# Mutations in a minibinder against an HPt domain-containing protein

The target was an HPt domain-containing protein from Schleiferiaceae.

Target sequence: MGNLFSLRQLEELSGGMSEFVDSMIETFLEHTPTQLNDLVKAFKEGRWVDMGNLAHKIKPSIDLFEIPGIQQTIRDVEKIGKSGAPTPDLESKVMEVQNVLNEVFKQLRNR

Starting binder sequence: SKTKKEKIDELEELLYNVRDALSVQIEYIKYVYDDDDDDDDDEEKEKKKQKAIERAKKMHKRRAEEILELLKEVKKQN

Here is the predicted structure of the unmutated complex.
Amino acid sequence: MGNLFSLRQLEELSGGMSEFVDSMIETFLEHTPTQLNDLVKAFKEGRWVDMGNLAHKIKPSIDLFEIPGIQQTIRDVEKIGKSGAPTPDLESKVMEVQNVLNEVFKQLRNR
Amino acid sequence: SKTKKEKIDELEELLYNVRDALSVQIEYIKYVYDDDDDDDDDEEKEKKKQKAIERAKKMHKRRAEEILELLKEVKKQN
Repeated sequence: MGNLFSLRQLEELSGGMSEFVDSMIETFLEHTPTQLNDLVKAFKEGRWVDMGNLAHKIKPSIDLFEIPGIQQTIRDVEKIGKSGAPTPDLESKVMEVQNVLNEVFKQLRNR
Repeated sequence: SKTKKEKIDELEELLYNVRDALSVQIEYIKYVYDDDDDDDDDEEKEKKKQKAIERAKKMHKRRAEEILELLKEVKKQN
């Protein structure tokens, strides 16, 4: 599989306790897809500040699972959204976050 | 091969890791259940959060007990 994310940080913390890593993935998969769907909906409905707040909320999960392709992108979406003033490249950034996270969800569910 | 002292040191480090891993897991659970702004008072959401925290505490307690048992066994060796 491509390396869209890394479990290295979690595995080092686990000290060999694979149940820890599994439970952290379970929490991520239980909550993050809904947060992402809400973010995309806020974008489509022009609710920029809500979109930015949702990006802020997703950001720690992206960092914890070491998803480098969108670490800056989620921060850009947060900043643009909180400004209340969409930029011409906002749509491409939101779609990038969505595409990468959906593939991460798929890979984690099938691991 | 590892000495008795080296085995004890490794197991004690694993106990430290259990504490750190629990802390990280609890903070992540709190973060993902921390709603935003509004809504609020979802009593069901709060129950789910506390249940997730208790499950995490049980998991890490079991791990700590395993490590402590291994320490007892290593300390018995000649």

All structures and binding outcomes were computed predictions rather than measurements.

## p.Leu14Val/p.Asp35Gln

Binder Leu14 rested against target Gly15, and loop residue Asp35 grazed target Lys57. The candidate was predicted to perform far worse than the baseline, initially the starting design. Val14 still met Gly15, and Gln35 gained a backbone hydrogen bond to Lys57 while binder Asp34 lost its own. Removing an acid near that lysine may have hurt.

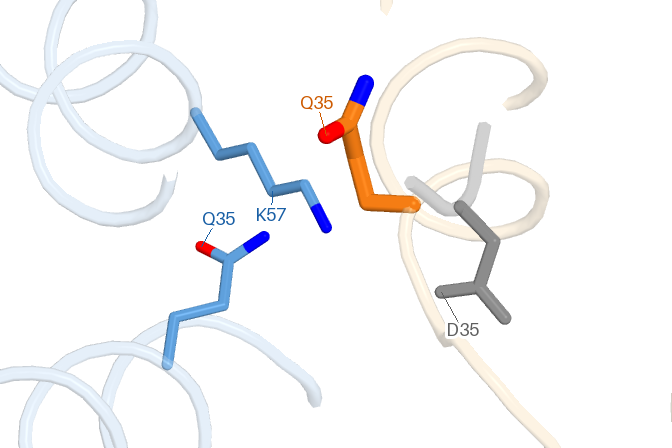
Binder p.Asp35Gln with target Gln35 and Lys57, showing the old side chain in gray, the new in orange and target residues in blue. These views use one predicted model apiece and draw its polar contacts as dashes; the discussion ignores those that don't recur across predictions.

## p.Val24Ile/p.Arg63Leu

Binder Val24 contacted target Leu13, while Arg63 lay against target Met17 and hydrogen-bonded to the Gly15 backbone. The pair was a major predicted setback. No reliable complex emerged, but leucine could not have supplied arginine's side-chain hydrogen bond.

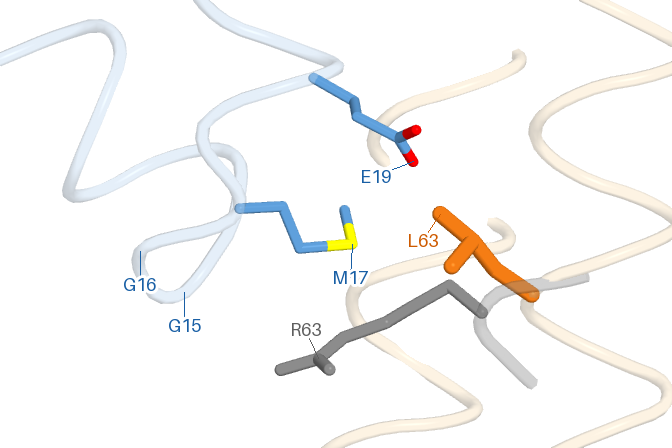
Binder p.Arg63Leu with target Gly15, Gly16, Met17 and Glu19.

## p.Val24Lys/p.Asp37Leu

Binder Val24 adjoined target Leu13; loop residue Asp37 had no consistent partner. Introduced together, these mutations greatly impaired modelled binding. Lys24 retained Leu13 and Leu37 reached target Leu54, but binder Leu14, Met59 and Arg63 lost interactions with the target's Gly15–Met17 loop. A charge beside hydrophobic Leu13 may have shifted the binder.

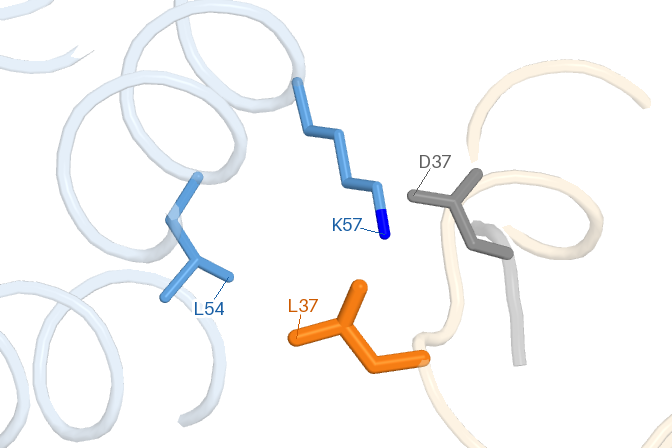
Binder p.Asp37Leu with target Leu54 and Lys57, the old binder superposed on the new pose.

## p.Asn17Tyr/p.Val24Met

In the first helix, binder Asn17 skimmed target Leu13 and Gly15, and Val24 touched Leu13. In the computational screen, the pair was predicted to weaken binding sharply. Tyr17 remained peripheral, whereas Met24 extended to target Phe20, Met24 and Leu64. These added contacts did not explain the decline, although crowding was possible.

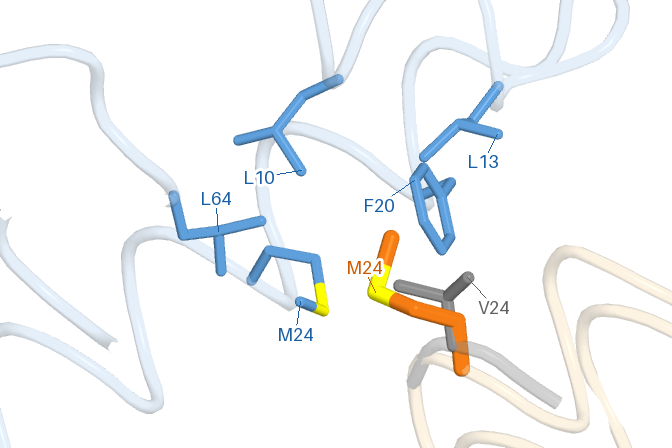
Binder p.Val24Met with target Leu10, Leu13, Phe20, Met24 and Leu64.

## p.Ile29Leu/p.Tyr31Ile

Binder Ile29 made no persistent contact, while Tyr31 lay against target Lys57 and Pro60 and hydrogen-bonded to the His56 backbone. The candidate outperformed the baseline in the predictions and replaced it. Leu29 brushed target Thr27, and Ile31 kept only Pro60, so the tyrosine's hydrogen bond appeared dispensable. Isoleucine may have suited the nonpolar proline ring, or leucine may have steadied the helix.

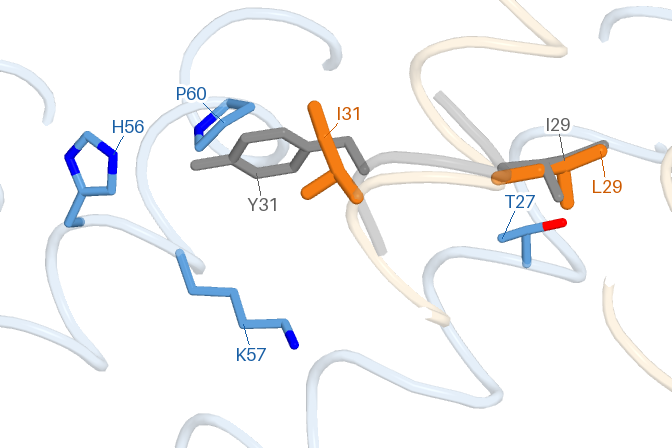
Binder p.Ile29Leu/p.Tyr31Ile with target Thr27, His56, Lys57 and Pro60.

## p.Ala21Asp/p.Gln25Leu

Binder Ala21 sat against target Leu13 and Phe20; Gln25 contacted target Phe20 and Met24 and hydrogen-bonded to Ser23. The change was likely a severe setback, and no dependable docking was predicted. Aspartate presumably brought charge into a hydrophobic patch, while leucine removed the polar partner of Ser23.

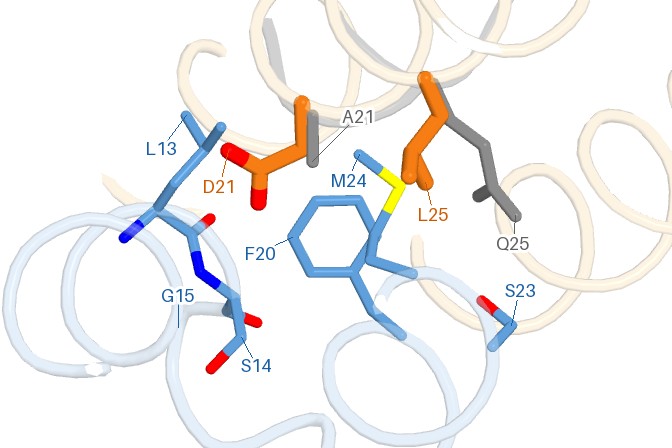
Binder p.Ala21Asp/p.Gln25Leu, superposed on the earlier pose, with target Leu13, Ser14, Gly15, Phe20, Ser23 and Met24.

## p.Tyr28Glu/p.Leu29Val

Binder Tyr28 nestled among target Met24, Thr27, Phe28, Ser61 and Leu64, hydrogen-bonding to Ser61, while Leu29 grazed Thr27. In this binder, the mutations were highly detrimental to predicted binding. The complex could not be modelled with confidence, plausibly because a carboxylate replaced an aromatic ring in a largely nonpolar pocket.

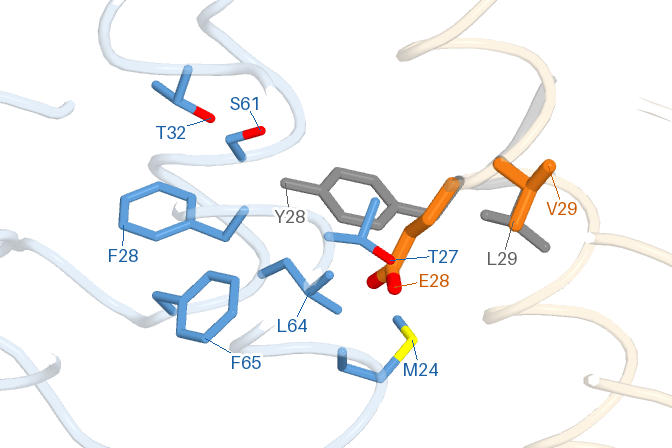
Binder p.Tyr28Glu/p.Leu29Val, superposed on the earlier pose, with target Met24, Thr27, Phe28, Thr32, Ser61, Leu64 and Phe65.

## p.Met59Glu/p.Arg63Glu

In the second helix, binder Met59 covered target Glu19 and Phe20, and Arg63 engaged target Met17 and the Gly15 backbone. The screen predicted much weaker binding. Glu59 hydrogen-bonded to target Ser23 but approached Glu19, suggesting repulsion, and Glu63 retained only Met17. Binder Ala21, Gln25 and Asp34 also lost interactions with target Leu13, Ser23 and Lys57, respectively.

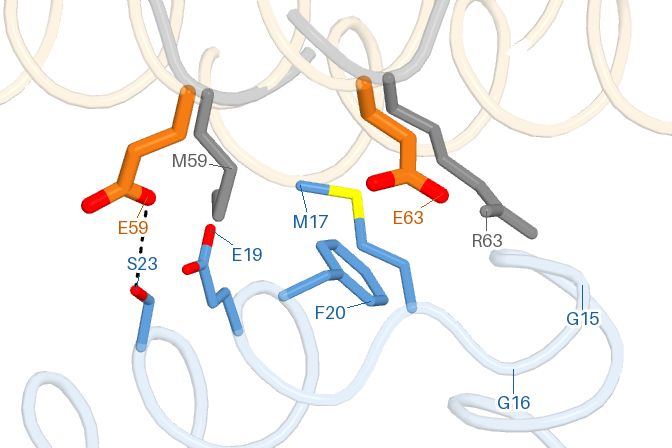
Binder p.Met59Glu/p.Arg63Glu with target Gly15, Gly16, Met17, Glu19, Phe20 and Ser23.

## p.Leu29Phe/p.Ile31Gln

Binder Leu29 lightly touched target Thr27, and Ile31 leaned on target Pro60. Against the target, the modelled candidate fared far worse than the baseline. Gln31 kept Pro60, and Phe29 settled against Thr27 while binder Val32 lost that contact. The bulky ring may have displaced its neighbor.

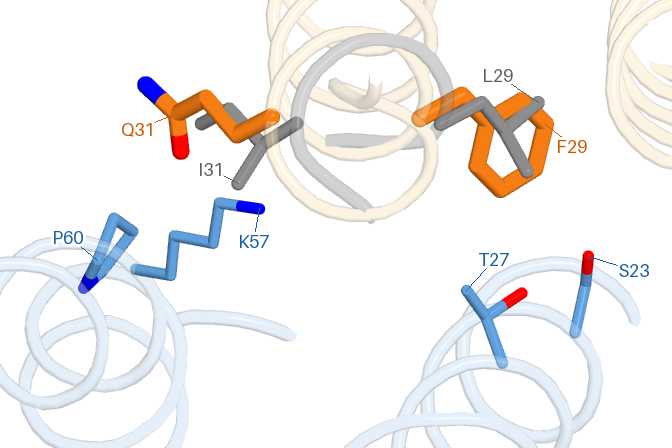
Binder p.Leu29Phe/p.Ile31Gln with target Ser23, Thr27, Lys57 and Pro60.

## p.Leu14Met/p.Gln25Met

Binder Leu14 met target Gly15, and Gln25 spanned target Phe20, Ser23 and Met24. The pair was computed to be a large setback. Met14 scarcely reached Gly15, Met25 preserved the nonpolar contacts without the Ser23 hydrogen bond, and binder Ala21 left target Leu13. As with leucine at position 25, the missing amide may have mattered.

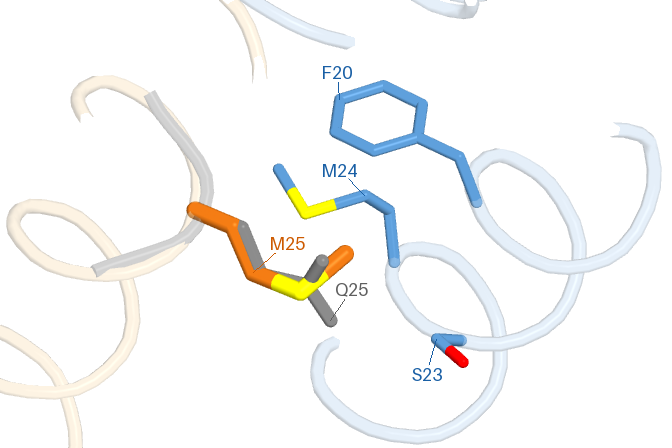
Binder p.Gln25Met with target Phe20, Ser23 and Met24.

## p.Asp20Phe/p.His60Tyr

Binder Asp20 bordered target Leu13, and His60 rested on target Met17 and Phe20. Once introduced, the mutations substantially harmed predicted binding. Binder Phe20 engaged Leu13 and Tyr60 kept the histidine's partners, but binder Ala21 lost Leu13 and Arg62 lost its salt bridge to target Glu19. The larger rings possibly wedged the surfaces apart.

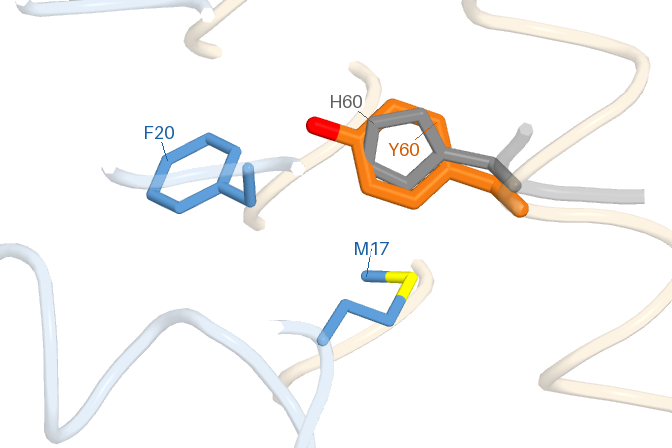
Binder p.His60Tyr with target Met17 and Phe20.

## p.Ala21Pro/p.Ile31Leu

Binder Ala21 faced target Leu13 and Phe20, and Ile31 faced target Pro60. The screen predicted weaker binding. Both replacements kept these partners, so contacts offered no explanation, though proline, lacking a backbone amide hydrogen, may have strained the first helix.

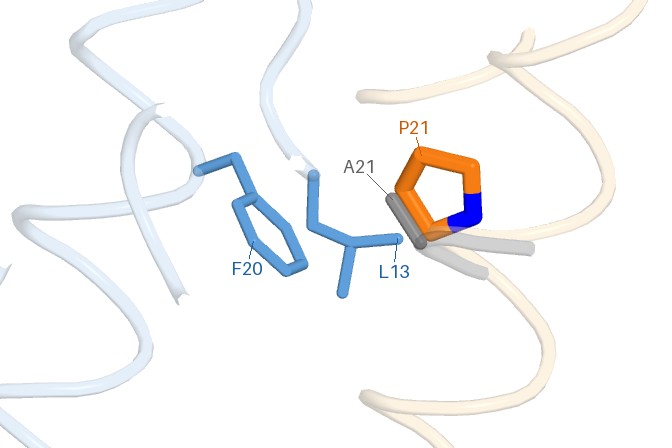
Binder p.Ala21Pro with target Leu13 and Phe20.

## p.Tyr28His/p.His60Leu

Binder Tyr28 occupied the target pocket around Ser61, while His60 contacted target Met17 and Phe20. The candidate was predicted to perform far below the baseline and had no credible bound arrangement. Histidine was probably too short and polar to replace tyrosine, although Leu60 could also have been responsible.

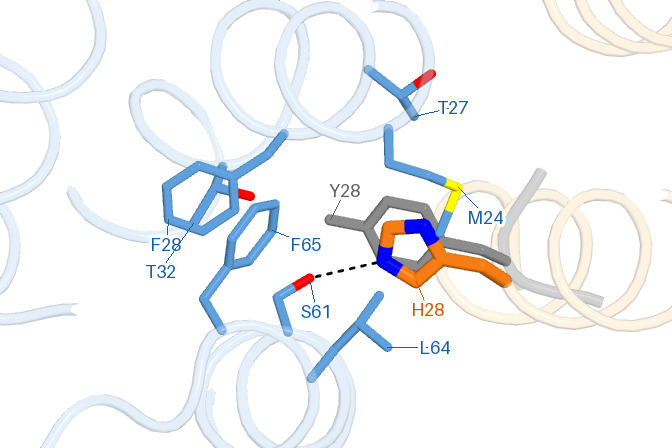
Binder p.Tyr28His with target Met24, Thr27, Phe28, Thr32, Ser61, Leu64 and Phe65.

## p.Glu13Arg/p.Asp34Ala

Binder Glu13 had no stable target contact, and loop residue Asp34 hydrogen-bonded through its backbone to target Lys57. The pair was a predicted improvement and became the baseline. Arg13 likewise found no partner, and Ala34 preserved the bond, which needed no acidic side chain. Contacts did not explain the gain; reduced negative charge on this acidic binder may have helped.

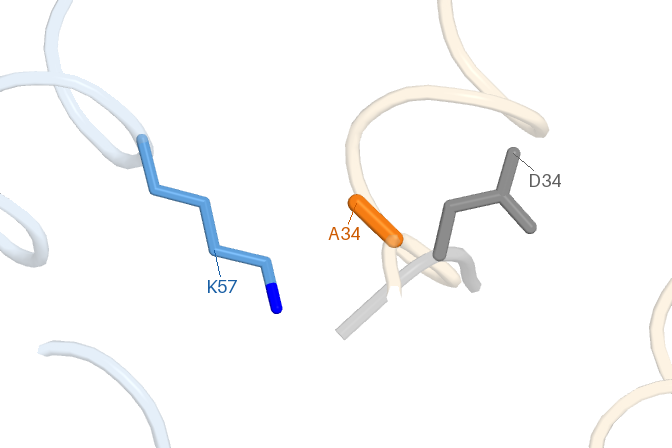
Binder p.Asp34Ala with target Lys57.

## p.Ile31His/p.Lys51Glu

Binder Ile31 touched target Pro60, whereas second-helix Lys51 had no regular partner. In this background, the mutations were neutral for modelled binding and were not retained. His31 kept Pro60 and added contact with target Lys57, including a hydrogen bond to its backbone. Glu51 remained unengaged, and binder Arg55 lost a salt bridge to target Glu26, perhaps offsetting the new bond.

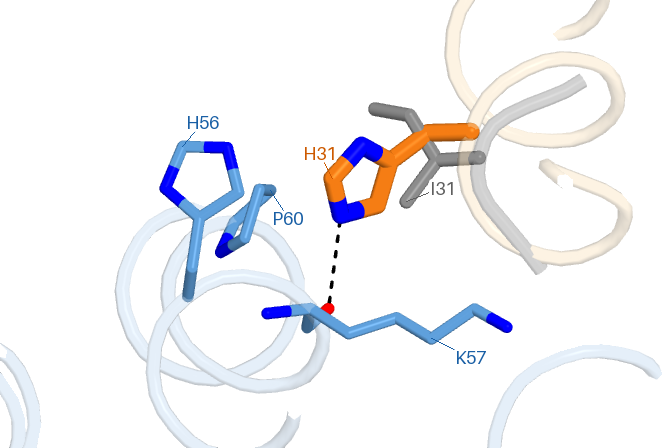
Binder p.Ile31His with target His56, Lys57 and Pro60.

## p.Lys48Arg/p.Lys58Ala

Neither Lys48 nor Lys58, in the binder's second helix, consistently touched the target. The screen predicted essentially unchanged binding, and the baseline stood. The replacements also made no lasting contact, which probably accounted for their tolerance.

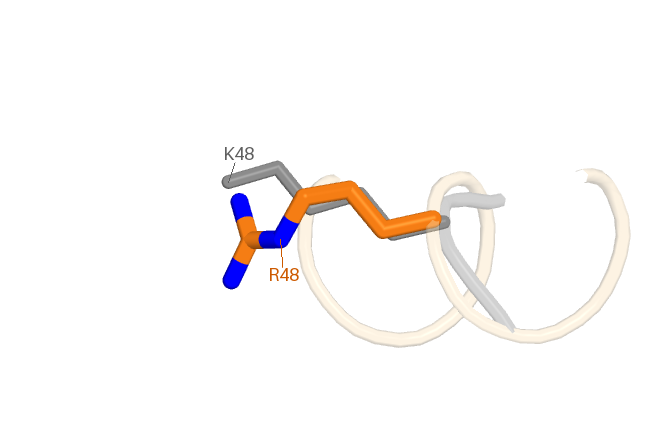
Binder p.Lys48Arg, with no target residue near enough to be drawn.

## The resulting design and the target's preferences

The best design carried p.Glu13Arg/p.Ile29Leu/p.Tyr31Ile/p.Asp34Ala, had a confidently modelled interface and was predicted to bind better than the starting design.

Final binder sequence: SKTKKEKIDELERLLYNVRDALSVQIEYLKIVYADDDDDDDDEEKEKKKQKAIERAKKMHKRRAEEILELLKEVKKQN

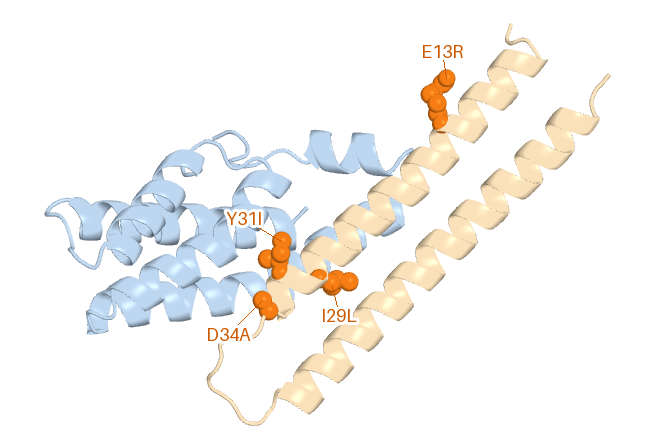
The final complex, with the target pale blue, the binder pale orange and side chains differing from the start as orange spheres.

Because mutations came in pairs, individual preferences remained inferences. In the first helix, the predictions favored compact nonpolar residues at binder positions 21 and 24 against target Leu13, and leucine at 14 against target Gly15. They also favored glutamine at 25 and tyrosine at 28, each combining nonpolar contact with a hydrogen bond to a target serine. Binder position 31 accepted isoleucine or histidine beside target Pro60, and position 34 needed only its backbone to engage target Lys57, which also formed a salt bridge with binder Asp36.

In the second helix, the predictions favored keeping binder Met59 and His60 against target Phe20, with arginines at 55, 62 and 63 facing target Glu26, Glu19 and the Gly15 backbone, respectively. They disfavored charge at binder positions 21, 24 and 28, acids near target Glu19, proline within the first helix, and extra bulk that gained contacts at the expense of existing ones.